# Side-chain requirements for a nanobody against a Clostridium felsineum flavodoxin domain

A helical surface that mixes charged and nonpolar side chains poses a chemical problem: a binder must cover the hydrocarbon while leaving each charge with a partner or with access to water. The target here, a flavodoxin domain-containing protein from Clostridium felsineum, presents such a surface, with acids and lysines interspersed among alanine, leucine and isoleucine. The binder is a nanobody (VHH). All structures and binding effects described below are computed, not measured.

Target sequence: MNNIKMEVRYYTQSGNTKKIADTIAEALDLKAFSIKTPINKKVDLLFLGASVYWGGINKNMKEFIDNMSAENIGRVAIFSTSAMKENAYTEIKKRIEKRGIKVEERDYYCKGSFKIFNKNKPDIEDLQRAANFAKSFL

Starting nanobody: QVQLQESGGGLVQPGGSLRLSCAASGSISGYNFVGWYRQAPGKQREPVAISITGVGENYAEPVKGRFTISRDNAQNKVYLQMNSLKPEDTAVYYCWLFKPLTLSESWGQGTQVTVSS

Predicted starting complex, target first:
């Protein structure tokens, strides 16, 4: 995948998703930014990271997705952290597809620490998996 | 691709300390993932400590608070300070450099650490 333009954006509540985003970005020689930084240029592949604990996607992330344009974004690869077993991939995918934007079937999920659950997550092996996820798109 | 050589291993009593050193044949500043892995007899090689540029140092749970990874880009060396050693730390320790974007990966030869009375 030569010369494709990639960017990384994340929303984080407690830093778990930021740590994964930074690892993905570093593996690609990129810098990750929060969703407060808009996408103003064409991007072939956007890595989009969500922090999800109970109630689903944060409203700021929903707003970010609702303002995405297929003219600027070719496809999205989703990564997420949550306290529970499974992730927000399906909900995020559906919302992005309503914008006419393609979503990669490859996604990344790991548990993140929340209150008494999943202490010490993300751990060293989760970071390795995140780097490998990023690498799979090269 | 740089070549890596570990030193500083050996026999130590429980509670003791060792400092592992990894010397590289060339510049390590281009590798944004730097780490130490270990392999105990009959087990798979496992990560012990990984330093990721911009992310920080990350440790396997059994060694948190006891081991510290560091790097010296000017001298092209990577270190692992191992304190409060336990018999379960007995393994061959390998230095590791990785640049994911170019798929450049280097492993050291390994150094034996034995923690025993």
């Amino acid at each position: 995948m030569n010369n494709i333009k990639m960017e990384v954006r994340y929303y984080t509540q407690s830093g778990n998703t930021k740590k994964i985003a930074d690892t993905i970005a570093e593996a690609l020689d990129l810098k990750a930014f929060s969703i407060k930084t808009p996408i103003n240029k064409k991007v072939d592949l956007l890595f989009l990271g969500a922090s999800v604990y109970w109630g689903g996607i944060n409203k700021n992330m929903k707003e970010f997705i609702d303002n995405m344009s297929a003219e600027n974004i070719g496809r999205v690869a989703i990564f997420s952290t949550s306290a529970m077993k499974e992730n927000a991939y399906t909900e995020i995918k559906k919302r992005i597809e309503k914008r006419g934007i393609k979503v990669e079937e490859r996604d990344y999920y790991c548990k993140g620490s929340f209150k008494i659950f999943n202490k010490n997550k993300p751990d060293i092996e989760d970071l390795q998996r995140a780097a490998n996820f990023a690498k799979s798109f090269l | 691709q740089v070549q890596l050589q570990e030193s500083g291993g050996g026999l130590v009593q429980p509670g003791g300390s060792l400092r592992l050193s990894c010397a590289a044949s060339g510049s390590i500043s281009g590798y944004n993932f730097v780490g130490w892995y270990r392999q105990a007899p009959g087990k798979q090689r496992e990560p012990v400590a990984i330093s990721i540029t911009g992310v920080g140092e990350n440790y396997a749970e059994p060694v948190k608070g006891r081991f510290t990874i560091s790097r010296d880009n000017a001298q092209n060396k990577v270190y692992l300070q191992m304190n409060s050693l336990k018999p379960e730390d007995t393994a061959v320790y390998y230095c590791w450099l990785f640049k994911p974007l170019t798929l450049s990966e280097s492993w050291g030869q390994g150094t034996q650490v034995t923690v025993s009375s």

Numbering is sequential along each chain and follows no antibody scheme. In the starting model, the binder's CDR1 meets target T23, E26, A27 and A131. CDR2 stretches from target K19 and D22 across E26 to I124, L127 and Q128, while CDR3 covers A27 to D29, K135 and L138. Framework residues reach target N120, I124 and Q128. Each mutant is made from, and compared with, the incumbent, meaning the best design up to that point.

## 1. P100I

The CDR3 mutation P100I scores far below the starting design. Proline here rests against target A27 and K135, whereas the isoleucine mutant cannot be placed on the target with confidence. Both residues are nonpolar, so the likelier cause is shape: proline restrains the loop backbone, and isoleucine relaxes that restraint while adding branched bulk. P100 stays.

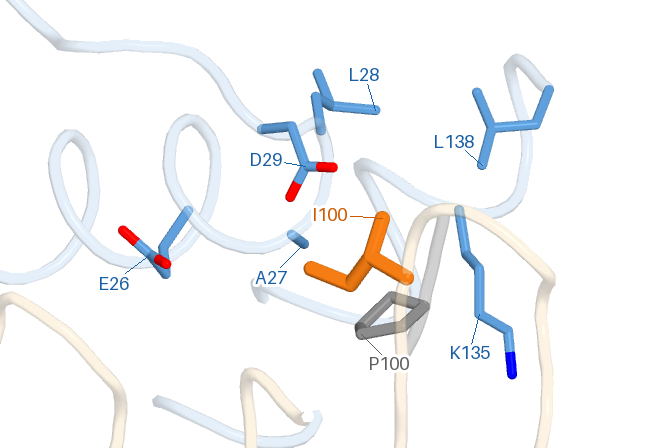
P100I laid onto the earlier design's pose near target A27 and K135, with the old side chain in gray, the new one in orange and target residues in blue. The close-ups each come from a single predicted structure, whose polar contacts are dashed; the text goes by what most predictions agree on, which may be fewer bonds.

## 2. Y59W

With Y59W, in CDR2, predicted affinity falls sharply. The tyrosine only grazes target I124, and the tryptophan mutant has no reliable docking arrangement. So marginal a contact does not explain so large an effect. The starting design remains the incumbent.

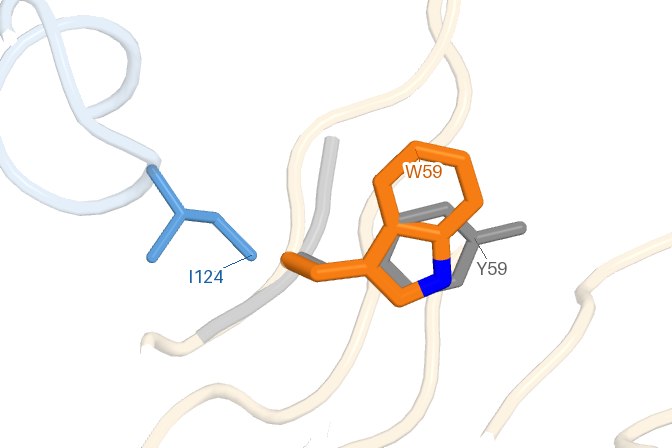
Y59W beside target I124, superposed on the earlier design's pose.

## 3. L103A

L103A, in CDR3, outperforms the incumbent in silico. Leucine lies against target K135, which the shorter alanine hardly reaches. Elsewhere, binder K64 gains a hydrogen bond to target N120, and binder F33 loses its packing against A27. The leucine contact appears dispensable, and removing its bulk may let the nanobody settle a little differently. L103A is carried forward.

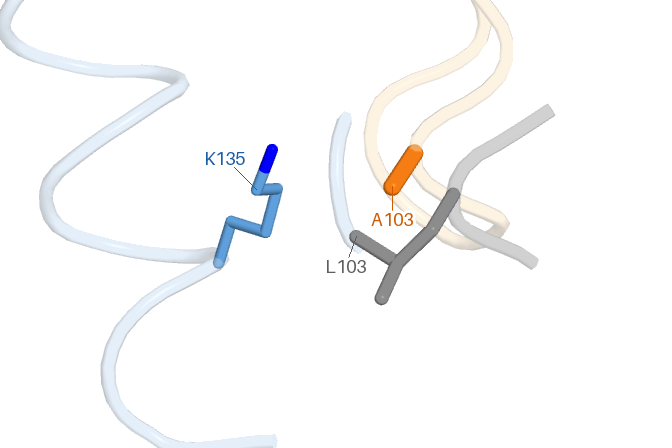
L103A shown with target K135.

## 4. Y59W with A103 present

On the new background, Y59W gives a predicted loss. This time the complex can be modelled, and tryptophan, like tyrosine, merely brushes target I124. The hydrogen bond from binder K64 to target N120 disappears. The larger ring thus adds no useful contact and may disturb the neighbouring framework. Tyrosine is preferred on both backgrounds and is retained.

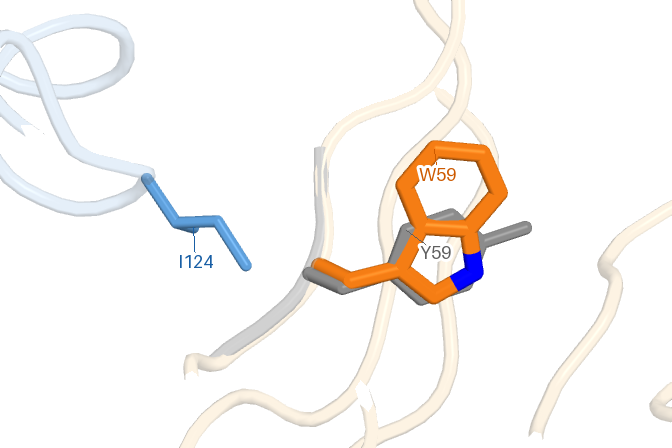
Y59W next to target I124.

## 5. N32Y

Computed binding goes down steeply with N32Y, in CDR1. The asparagine lies against target E26 and hydrogen-bonds to both its side chain and its backbone. With tyrosine, no dependable binding geometry emerges. A short amide seems well matched to this spot, whereas tyrosine carries its hydroxyl much farther out on a rigid ring and probably cannot reproduce those bonds. The mutation is dropped.

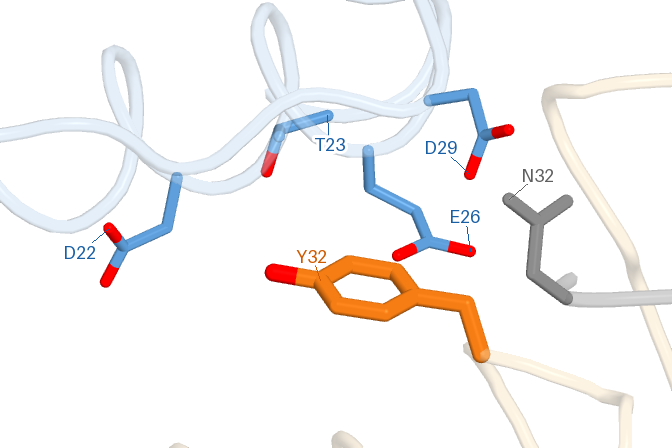
N32Y among target D22, T23, E26 and D29.

## 6. N58D

The CDR2 mutant N58D underperforms badly in silico. Asparagine donates or accepts hydrogen bonds without carrying a charge, and here it bonds to target K19 while packing against L127. The aspartate mutant's position on the target is uncertain. An acid might seem a natural partner for lysine, but it would also sit beside nonpolar L127 and near target D123, where the costs of shedding water and approaching a like charge could dominate. The incumbent is unchanged.

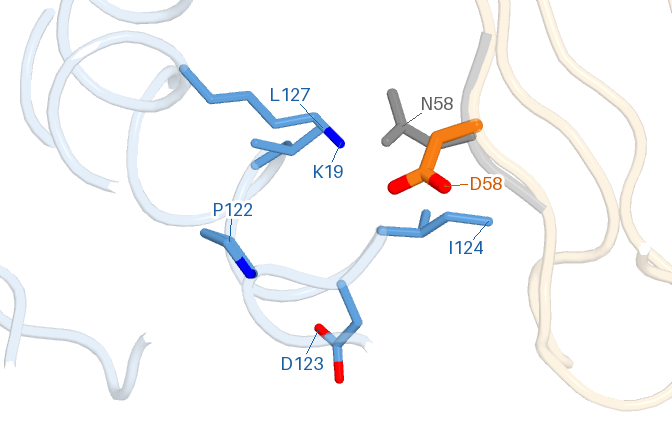
N58D overlaid on the earlier design's pose, with target K19, D123, I124 and L127.

## 7. V55W

V55W, in CDR2, brings a large predicted loss. Valine sits against target K19 and D22 on the side of a helix, and the tryptophan mutant yields no trustworthy complex. The indole is probably too large for a position that a small branched side chain already fills. V55 is kept.

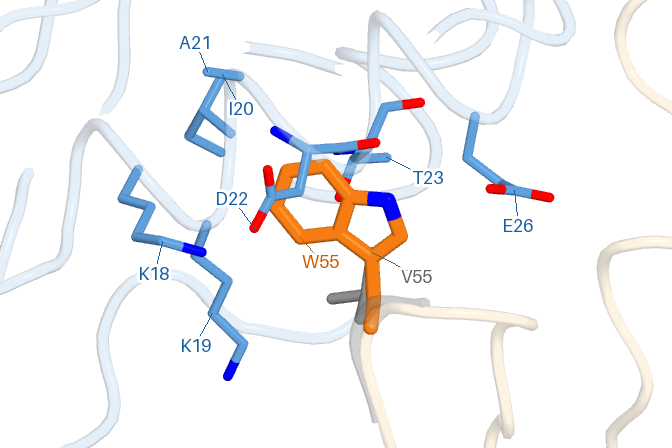
V55W placed on the earlier design's pose beside target K19, D22, T23 and E26.

## 8. G54N

Predicted affinity rises with G54N, also in CDR2. Glycine makes only glancing contact with target D22, whereas asparagine reaches E26 and forms a hydrogen bond. A neutral amide is a good donor for a carboxylate, and this one joins the bonds that binder N32 already makes to the same glutamate. No other contacts change, so the new bond is the likely source of the gain. G54N joins L103A in the incumbent.

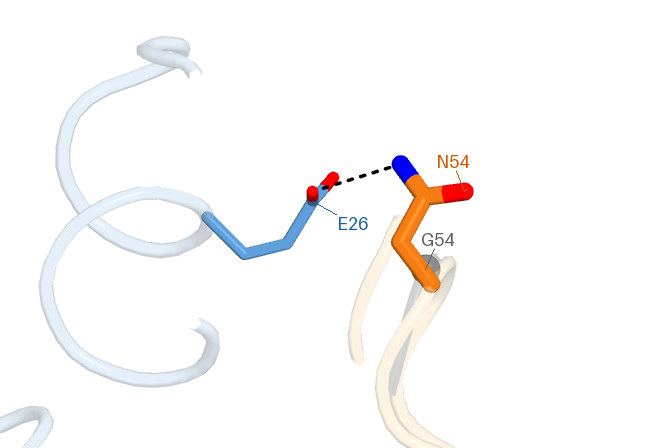
G54N shown with target E26.

## 9. L101D

The CDR3 mutation L101D scores below the incumbent. Leucine packs against target L28, D29 and L138, and its backbone hydrogen-bonds to that of A27. Aspartate gives up these contacts and puts a negative charge close to D29. The salt bridge from binder K99 to D29 also breaks, and binder E46 comes near the like-charged target E125. Some packing shifts too: binder F33 replaces N32 against E26, and N58 reaches I124. Lost nonpolar contact and charge repulsion together plausibly account for the result. L101 stays.

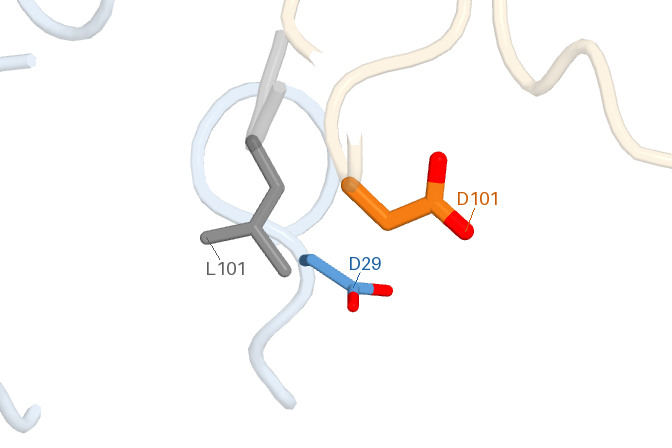
L101D near target D29, with the old binder laid onto the new pose.

## 10. N32F, I50L, I52F and L101H

Combining N32F in CDR1, I50L and I52F in CDR2, and L101H in CDR3 sends computed binding far down. The mutant has no credible pose. In the incumbent, N32 hydrogen-bonds to target E26, I50 covers I124, I52 lies across E26 and L127, and L101 occupies the patch by L28 and L138. Phenylalanine cannot supply the amide's hydrogen bonds, and the other mutations reshape nonpolar contacts. No single change can be blamed, and none is kept.

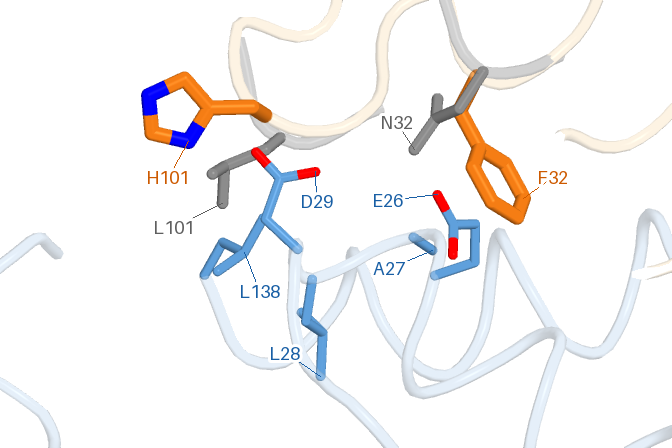
L101H and N32F on the earlier design's pose, with target E26, A27, L28, D29 and L138.

## 11. T53H

T53H, in CDR2, scores about level with the incumbent. Threonine packs against target E26; histidine keeps that contact and adds a hydrogen bond, while binder I50 gains contact with target Q128. The contacts alone do not explain the tie. Possibly a glutamate already served by binder N32 and N54 has little to gain from another donor. T53 is retained.

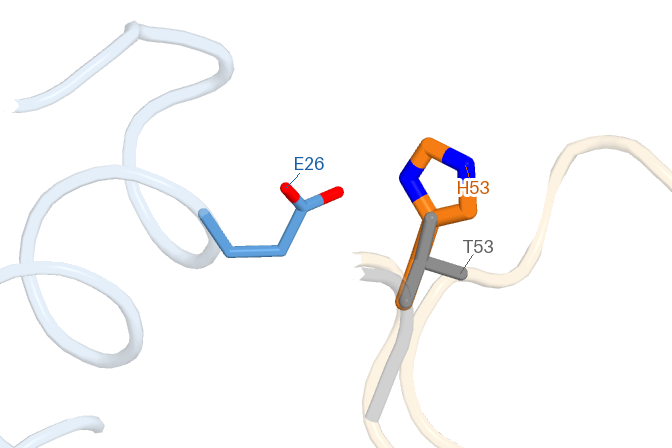
T53H beside target E26.

## 12. N32H

For N32H, in CDR1, the predicted loss is large. Histidine still hydrogen-bonds to the side chain of target E26, but loses the asparagine's packing and its bond to the E26 backbone. CDR3 is affected as well: binder K99 loses its salt bridge to D29, and L101 loses both its backbone bond to A27 and its contact with L28. New packing by binder F33 and P100 on E26, and by N58 on I124, does not compensate. Taken with N32Y, this suggests that the amide's compact geometry helps seat the neighbouring loop, and that a polar ring is no substitute. N32 stays.

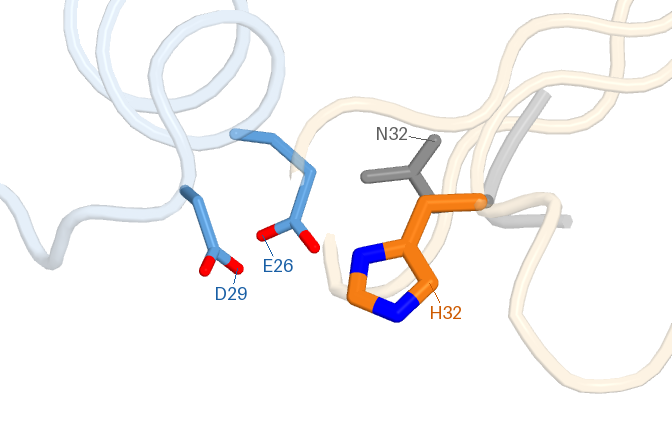
N32H with target E26 and D29.

## 13. N58H, F98N, K99P and T102S

The mutant carrying N58H in CDR2 together with F98N, K99P and T102S in CDR3 scores above the incumbent. H58 gives up the hydrogen bond to target K19 and instead packs against both K19 and L127. A largely neutral ring may suit these hydrocarbon surfaces better than the aspartate tried earlier.

In CDR3, N98 scarcely meets target K135, on which phenylalanine rested. P99 forfeits the salt bridge to D29 but makes a backbone hydrogen bond to K135, and S102 just reaches L138, where threonine had no steady contact. Binder P100 shifts from target A27 to D29, while F33 and N54 gain packing against E26 and N32 loses it. Adjacent prolines may stiffen the loop in a useful shape, but the gain belongs to the set and cannot be assigned to any member. All four mutations are carried forward.

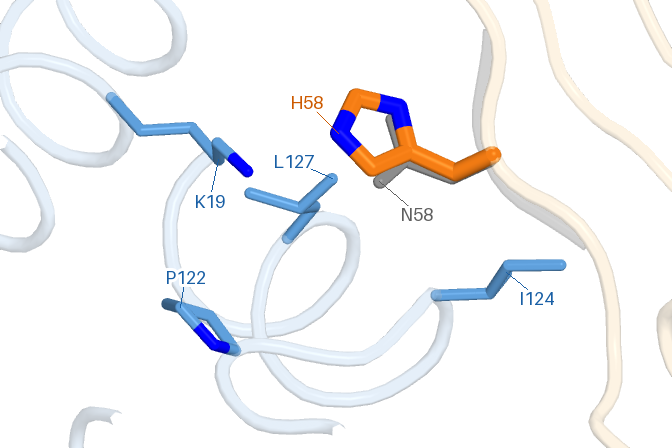
N58H among target K19, P122, I124 and L127.

## 14. I50P

With I50P, in CDR2, predicted affinity drops a long way. Isoleucine makes a nonpolar contact with target I124, and the proline mutant cannot be docked with confidence. Proline has a shorter reach and lacks a backbone NH, so it may both weaken that contact and distort the strand leading into the loop. I50 is kept.

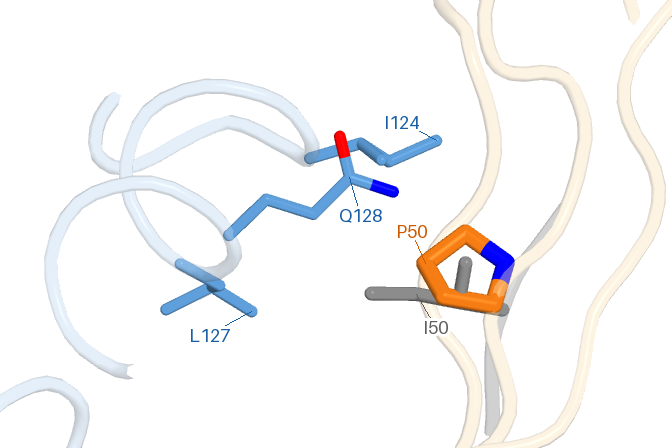
I50P near target I124, L127 and Q128.

## 15. N54P, V55L, P99F and P100K

A mutant with N54P and V55L in CDR2 and P99F and P100K in CDR3 underperforms by a wide margin in silico. P54 loses the hydrogen bond and nearly all contact with target E26. L55 keeps the packing against D22 and extends to E26, F99 preserves the backbone bond to K135, and K100 adds a salt bridge to its contact with D29.

Binder N32, P47 and S102 gain contacts with target E26, E125 and K135, respectively. However, CDR2 loses the packing of I52 on L127, T53 on E26 and H58 on K19. A loosened CDR2 and the removal of the CDR3 prolines could each outweigh the new salt bridge, though their effects cannot be separated. The incumbent stands.

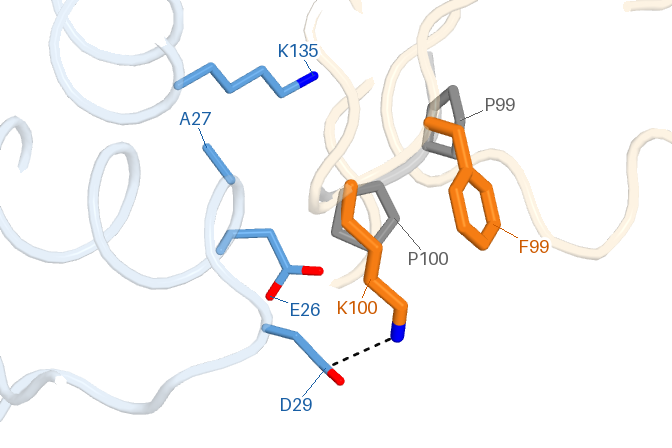
P100K and P99F with target E26, A27, D29 and K135.

## 16. N32L, Y59E, L101F and S102N

Together, N32L in CDR1, Y59E in CDR2, and L101F and S102N in CDR3 score far below the incumbent. No convincing complex is obtained. Leucine cannot make the hydrogen bonds of N32 to target E26, and phenylalanine enlarges a side chain fitted against L28, D29 and L138. Y59 and S102 only skim target I124 and L138, respectively. The result agrees with the earlier sensitivity of positions 32 and 101 without isolating either, and the set is discarded.

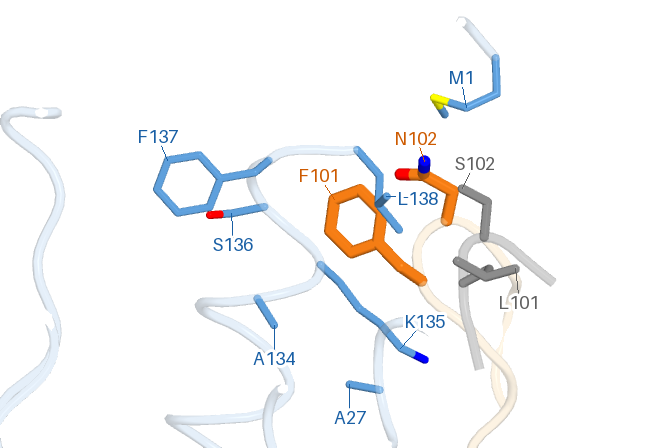
L101F and S102N superposed on the earlier design's pose, near target A27, K135 and L138.

## The final design and what the target favors

The best design is mutant 13, which carries G54N, N58H, F98N, K99P, T102S and L103A. It has a confidently modelled interface and far outperforms the starting nanobody in silico.

Final nanobody: QVQLQESGGGLVQPGGSLRLSCAASGSISGYNFVGWYRQAPGKQREPVAISITNVGEHYAEPVKGRFTISRDNAQNKVYLQMNSLKPEDTAVYYCWLNPPLSASESWGQGTQVTVSS

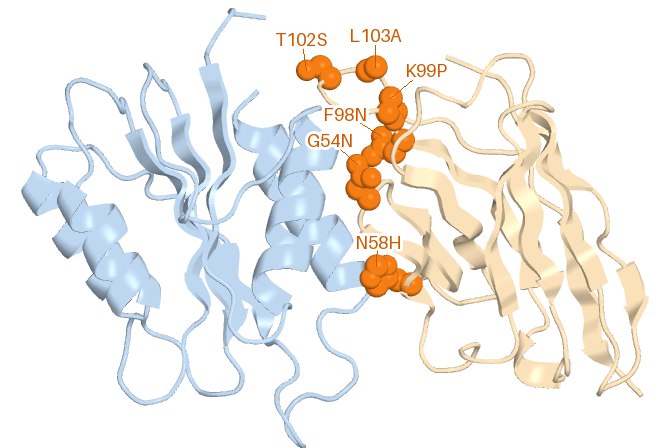
The whole final complex, with the target in pale blue, the binder in pale orange and side chains that differ from the start as orange spheres.

The predictions favor compact, neutral hydrogen-bond donors around target E26. Binder N32 engages both its backbone and its side chain, and N54 adds a further bond, while another donor at position 53 brings no clear benefit. Nonpolar packing surrounds this polar centre: binder F33 covers target T23, E26, A27 and A131, P47 and I50 cover I124, I52 reaches L127, and the small V55 rests on D22. A neutral residue suits position 58, between target K19 and L127. Framework Y37 and E61 hydrogen-bond to target Q128 and N120, although neither is varied here.

In CDR3, the models favor proline at position 100 and leucine at 101, whose side chain meets target L28, D29 and L138 while its backbone bonds to A27 and K135. Alanine is preferred to leucine at 103. Bulky side chains against K135 and a salt bridge to D29 both appear dispensable.

The predictions argue against rings at binder position 32, tryptophan at 55 or 59, aspartate at 58 or 101, proline at 50 and isoleucine at 100. Overall, they favor side chains sized to their sites and loops that keep their shape over added bulk or charge.